# Binding the strands of an Arsenophonus calcium-binding protein

Exposed β-strands pose a double chemical problem. Their backbone edges offer hydrogen bonds that demand precise alignment, while their side chains mix greasy and charged groups that a partner must accommodate. Here the strands belong to a calcium-binding protein from Arsenophonus, possibly just one domain of it, and the partner is a 68-residue minibinder.

Target sequence: MSETGKIIIVGDGNDIITAKNGDNMVVDGNGNDIISFGDGNDIIISTQGNNIIDAGKGNNVLAINHGTGDINVLLNEGNNKIFIQGLGGSAVFDYPDNDLVISSRNNNNKITIYD

Starting binder: QKEDDYLIELREEIEDFIAENPPEIEFIDDNGNDDDKKKKSKKEKLVELITDKIFEKFKDALYIEIKK

Predicted complex (target, then binder):
């Protein structure tokens, strides 16, 4: 029997969300949140605030909203698809120390995807 | 087409996830409202709720694929 994934809907406020291995989905609310998933193919929708997202191993899908805080993303082995809203066609890319840092000309908030 | 194609792909990923996994919904919130929680176990209603909340926000997404 495969592990049944969860759909986790997070309200506003500063929350810490952890999930076991398996395929999980989180819809994160406003606030400064920490999301930590284990192995599995997870979907993480990060809305507003300063967030830390550890997606773990696997083929993950991240939907990230730029412009209301800094987002820090940790990935491990796997193929990850990342959708970033709010860059306004003006994305700026930087690669300090092999990390990927994304911002826009209109907003200095950063999305950092660590190597 | 414009960046709208990536929104469609995001929607398909979400819909595929929900189709593969029975909805076991956990709310992490301090509001304590139970009545709405009881009504949300249906897959179709969950898909509609999540899709509406996400697609309003992700109209013009940049797409990146990162392989490790």
């Amino acid at each position: 029997m495969s592990e049944t994934g969860k759909i986790i809907i997070v309200g506003d406020g500063n929350d810490i969300i952890t999930a076991k291995n398996g395929d999980n989905m989180v819809v994160d609310g406003n606030g400064n949140d920490i999301i930590s998933f284990g192995d599995g193919n997870d979907i993480i929708i990060s809305t507003q605030g300063n967030n830390i997202i550890d997606a773990g191993k696997g083929n993950n899908v991240l939907a990230i909203n730029h412009g209301t805080g800094d987002i820090n993303v940790l990935l491990n082995e796997g193929n990850n698809k990342i959708f970033i809203q709010g860059l306004g066609g003006s994305a700026v890319f930087d690669y300090p120390d092999n990390d990927l840092v994304i911002s826009s000309r209109n907003n200095n908030n950063k999305i950092t995807i660590y190597d | 087409q414009k960046e709208d194609d990536y929104l469609i792909e995001l929607r398909e990923e979400i819909e595929d996830f929900i189709a593969e996994n029975p909805p076991e919904i956990e709310f992490i919130d301090d509001n304590g409202n139970d009545d709405d929680k009881k009504k949300k176990s249906k897959k179709e209603k969950l898909v509609e709720l999540i899709t509406d909340k996400i697609f309003e926000k992700f109209k013009d997404a940049l797409y990146i694929e990162i392989k490790k």

The binder's first strand pairs with target I7 to G11, its second pairs with target G78 to I84, and its helices lie against the target's side chains. Each design mutates the incumbent, the best binder so far. All structures and binding effects here are computed predictions, not laboratory measurements.

## The paired strands

Does E to I at position 26 do anything to binding at all? Not really, it is predicted to be neutral. This first-strand residue trades a salt bridge with target K6 for packing against that same lysine, and keeps its backbone bonds to target I7 and I9. The exchange seems roughly even, and the incumbent stays.

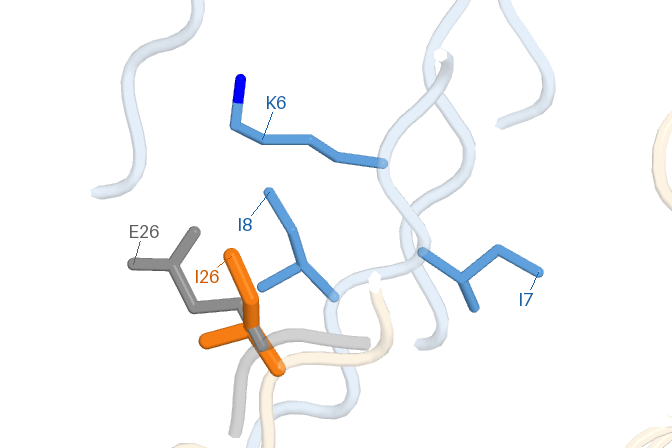
E to I at position 26 beside target K6, I7 and I8, with the old side chain gray, the new one orange and the target's residues blue. Only one of the repeated predictions is pictured each time, with dashes for its possible hydrogen bonds; the text goes by what most predictions agree on, which may be fewer bonds.

Is binding gained or reduced with A to V at position 61? Gained, by prediction. In the second strand, alanine only grazes target F83, I84 and Q85, whereas valine rests against F83. Nearby, binder F58 reaches target N65, and the backbones of binder K59 and D60 hydrogen bond to target Q85. Valine suits β-strands, and its extra carbons probably fill a gap and steady the neighboring loop. This becomes the incumbent.

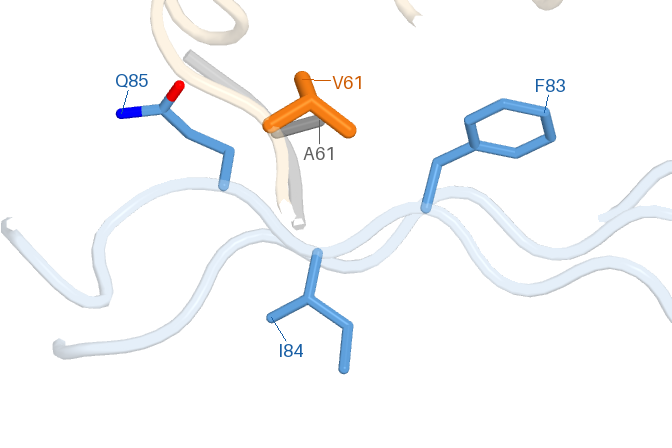
A to V at position 61, with target F83, I84 and Q85.

Weaker or stronger: the binder with E to Y at position 65? Neither, in the model. Glutamate hardly reaches target N80, while tyrosine packs and hydrogen bonds with target N79. But binder K67 loses its own contact with N79, so the gain may be cancelled. The mutation is not kept.

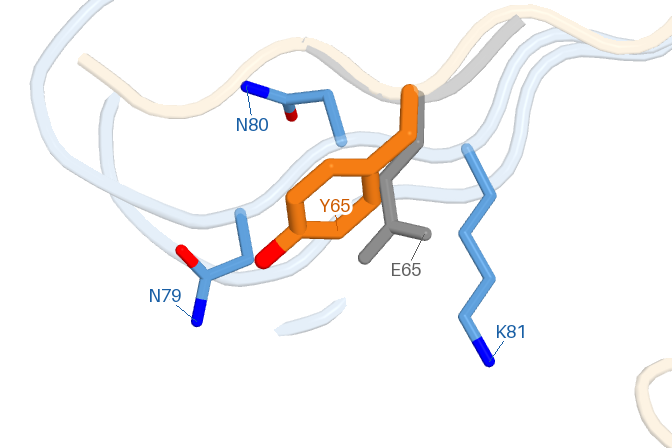
E to Y at position 65, with target N79, N80 and K81.

## The second strand, its loop and the helices

Would a design with F to K at position 58 and I to L at position 64 outcompete the incumbent? No, it is predicted to lose. In the loop before the second strand, binder F58 lies against target A63, I64, N65 and Q85. Lysine finds no lasting contact, and the loop's hydrogen bonds to Q85 vanish. Binder L64 keeps the strand pairing but leaves target I102. The lost ring is the likelier cause, though this pair cannot prove it.

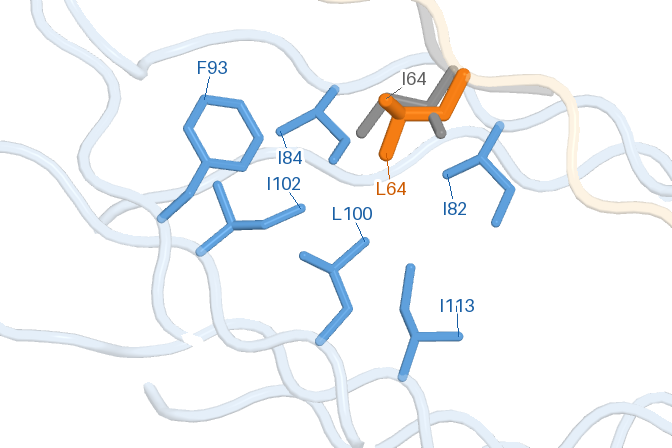
I to L at position 64, with target I82, I84, F93, L100, I102 and I113.

How would K to S at position 59 with L to T at position 62 change the interaction? It likely wouldn't, the prediction says. Binder residue 59 bonds to target Q85 through its backbone, which serine can do too. The smaller T62 keeps target L87 but gives up packing on I84 and F93, while binder D60 gains hydrogen bonds to the backbone of target G86 and G88. The incumbent stands.

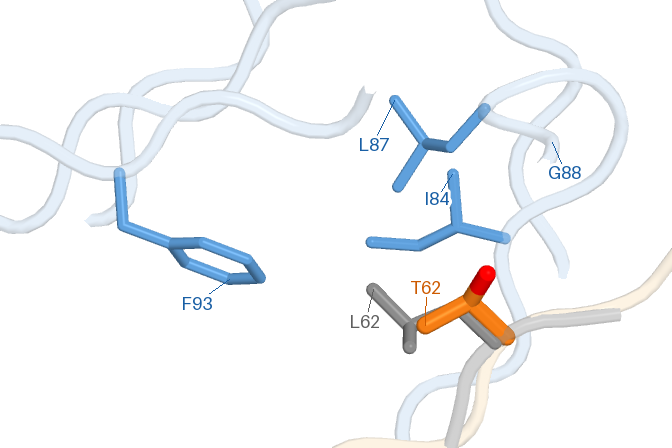
L to T at position 62, with target I84, L87, G88 and F93.

Is complex formation favored or disfavored by F to Y at position 58 with L to F at position 62? Disfavored, as modelled. Binder F62 retains all of leucine's partners, but Y58 merely brushes target Q85, and the loop's hydrogen bonds go. Tyrosine's hydroxyl may fit poorly where the plain ring sits, although either mutation could contribute.

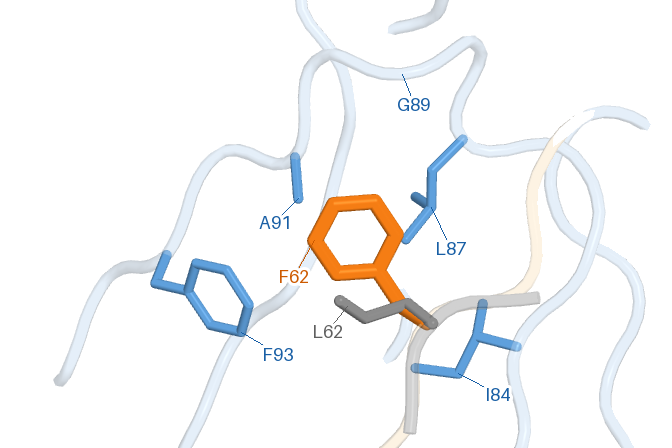
L to F at position 62, with target I84, L87, G89, A91 and F93.

Does L to V at position 10 with I to F at position 66 do anything to binding? Yes, it is predicted to weaken it greatly, leaving no reliable pose. In the incumbent, first-helix L10 covers target A63 and F83, and second-strand I66 sits among target L75, I82 and I113. Shortening one could leave a cavity and enlarging the other could cause crowding, but the effects cannot be separated.

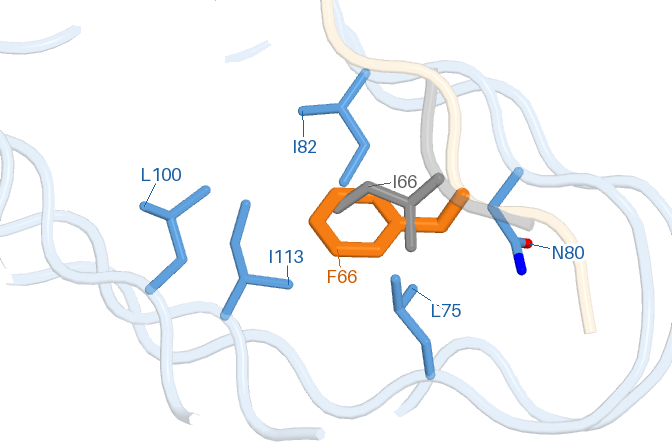
I to F at position 66, with target L75, N80, I82, L100 and I113.

Is binding gained or reduced with Y to A at position 6 and F to Y at position 58? Reduced, the model says. In the first helix, alanine still touches target F83, as tyrosine does. Binder Y58 keeps only target Q85, and the loop's hydrogen bonds disappear again. The repeated pattern casts suspicion on Y58 without clearing A6.

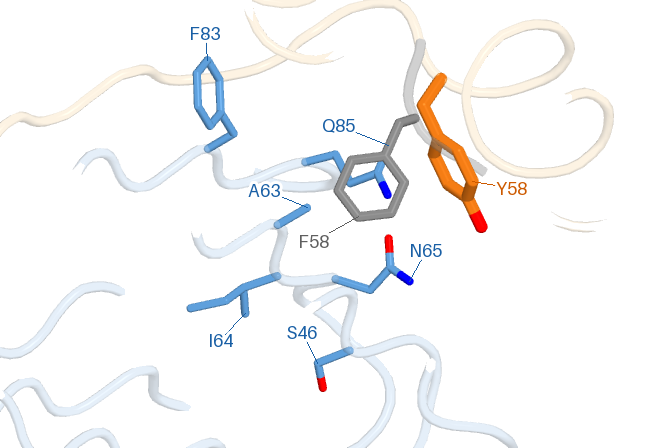
F to Y at position 58, with target S46, A63, I64, N65, F83 and Q85.

Weaker or stronger: the binder with K to M at position 57 and L to T at position 62? Stronger, by prediction. On the second helix, lysine only skims the target, while methionine settles against target T47 and N65, and binder F58 extends to target I45. Binder T62 again keeps target L87 and sheds F93. Since threonine was part of a neutral pair earlier, the uncharged, flexible methionine is the likelier source of the gain, though it is never tested alone. Both mutations enter the incumbent.

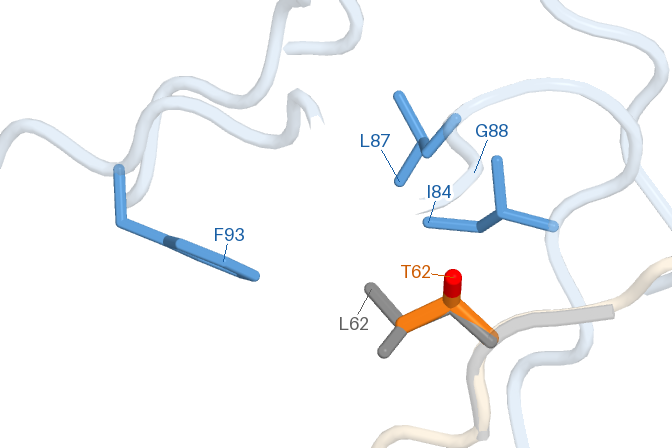
L to T at position 62, with target I84, L87, G88 and F93.

## The first helix and the loop

Would a design with F to M at position 17 outcompete the incumbent? Plausibly not; they are predicted to be evenly matched. Methionine keeps this helix position's contacts with target D23, N24 and I43, losing M25. A sizeable nonpolar side chain appears sufficient here, and phenylalanine stays.

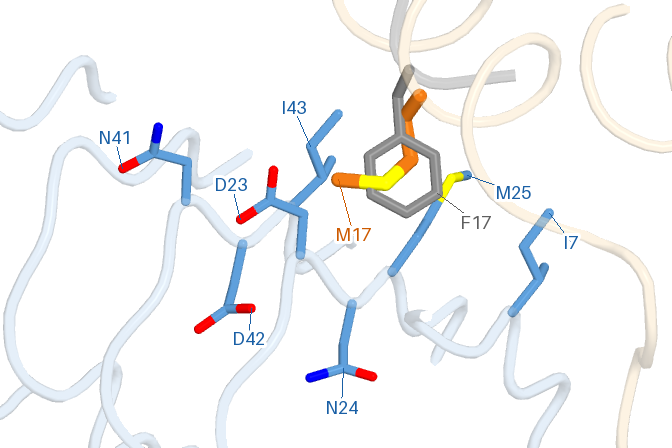
F to M at position 17, with target I7, D23, N24, M25, N41, D42 and I43.

How would L to Q at position 10 with K to N at position 59 change the interaction? It is expected to weaken it severely, and no trustworthy pose emerges. Binder K59 bonds through its backbone and was replaced in an earlier neutral pair. That points, tentatively, to position 10: glutamine would bring a polar amide to target A63 and F83, where leucine offers a full hydrocarbon surface.

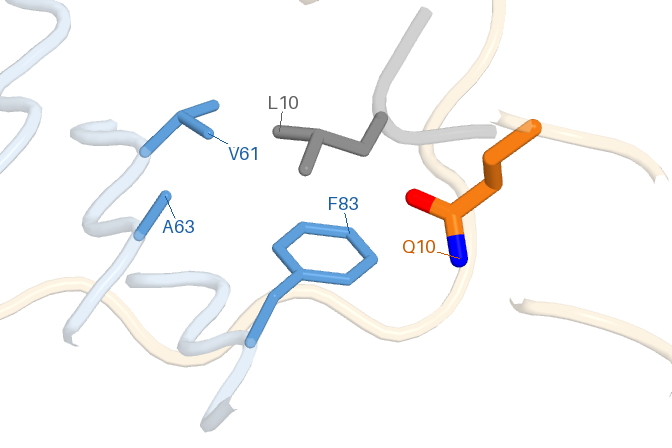
L to Q at position 10, laid onto the earlier design's pose, with target V61, A63 and F83.

Is complex formation favored or disfavored by F to N at position 58 with E to Y at position 65? Strongly disfavored in the prediction, with no dependable pose. Binder Y65 was neutral alone in an earlier background, so suspicion falls on the small, polar asparagine, which probably cannot replace the ring's packing on target I45, A63 and I64.

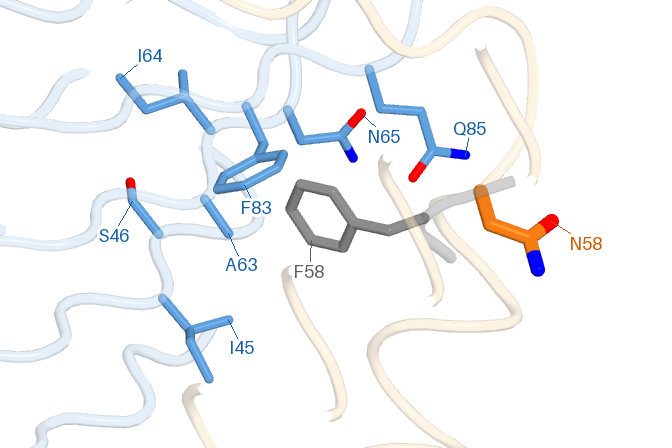
F to N at position 58, with target I45, S46, A63, I64, N65, F83 and Q85.

## Side chains on the strands and helices

Does E to I at position 13 with E to I at position 26 do anything to binding? Yes, it is predicted to strengthen it. First-helix E13 touches target V61 and forms a salt bridge with K81; isoleucine gives up the bridge and nestles among target I43, V61 and F83. Binder E26 has no stable contact in this incumbent, whereas I26 lies against target K6 and I8 and pairs with I7 and I9. Better hydrophobic burial is a plausible explanation. Although I26 was neutral before, the background has changed, so the credit stays shared. Both are carried forward.

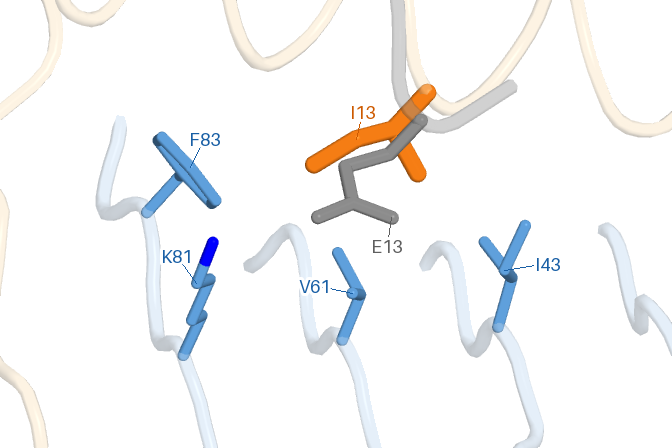
E to I at position 13, with target I43, V61, K81 and F83.

Is binding gained or reduced with I to L at position 64? Neither; it is computed to be about unchanged. The backbone bond to target I82 survives, and the side chain exchanges target I102 for F93, one greasy neighbor for another. Isoleucine stays, and the earlier loss with this mutation now looks more attributable to binder K58.

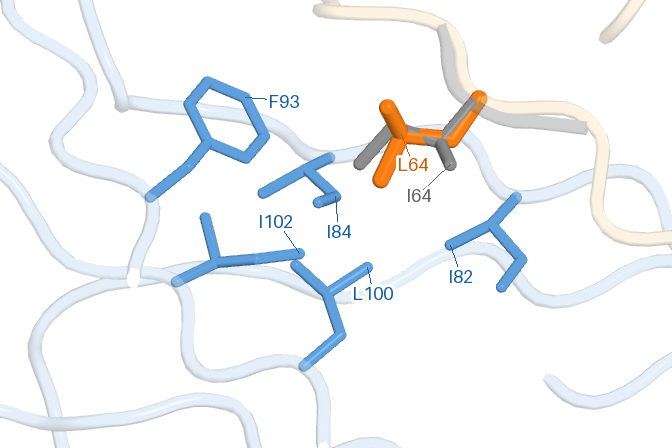
I to L at position 64, with target I82, I84, F93, L100 and I102.

Weaker or stronger: the binder with F to I at position 58? Much weaker, by prediction. Phenylalanine spans target I45, A63, I64, N65 and Q85, while isoleucine holds on to none of them. This single mutation suggests that hydrophobicity is not enough, and that the flat ring's shape and reach matter.

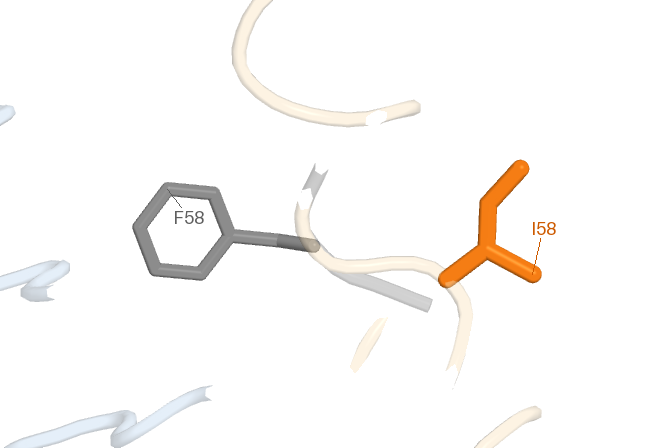
F to I at position 58, with the old binder laid onto the new pose and no target residue close enough to draw.

Would a design with I to R at position 50 and F to W at position 58 outcompete the incumbent? No, it would plausibly lose, according to the model. On the second helix, arginine abandons isoleucine's contact with target I9. Tryptophan keeps most of phenylalanine's partners but loses target I45. Either the new charge or the bulkier ring could be responsible.

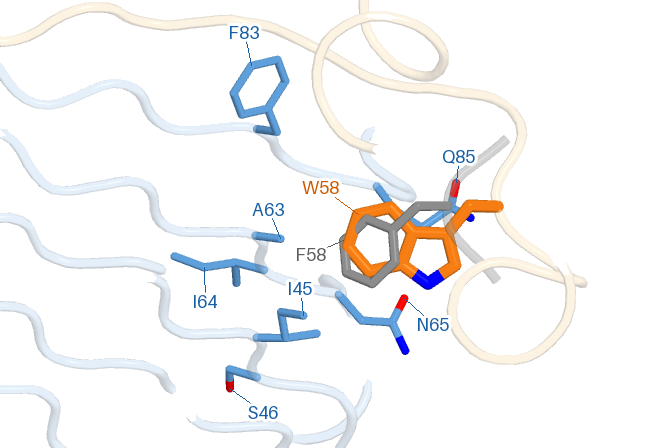
I to R at position 50 and F to W at position 58 make up this design, and the close-up shows the latter with target I45, S46, A63, I64, N65, F83 and Q85.

## What this target wants

The best design carries I13, I26, M57, V61 and T62. It is predicted to bind far better than the starting binder, with a confidently modelled interface.

Final binder: QKEDDYLIELREIIEDFIAENPPEIIFIDDNGNDDDKKKKSKKEKLVELITDKIFEMFKDVTYIEIKK

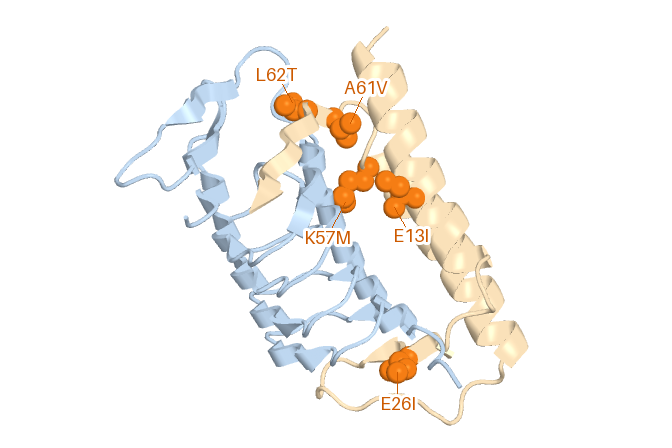
The whole final complex, with the target pale blue, the binder pale orange and the side chains that differ from the start as orange spheres.

The predictions favor a binder that pairs backbone with both target strands, through its positions 24 to 28 and 62 to 68, and covers the surface between them with well-fitted nonpolar side chains. The clearest preference is phenylalanine at binder position 58, since every design replacing it fares worse. Valine at 61 helps on its own, against target F83. Isoleucines at 13 and 26 help as a pair, as does methionine at 57 with threonine at 62.

On less direct evidence, the predictions favor keeping binder L10, I50 and I66, and avoiding a shorter or polar residue at 10, a charge at 50 or a ring at 66. Positions 17, 64 and 65 tolerate the replacements tried. Added contacts alone do not guarantee a predicted gain, and a salt bridge can be worth giving up where a greasy side chain fits the target closely.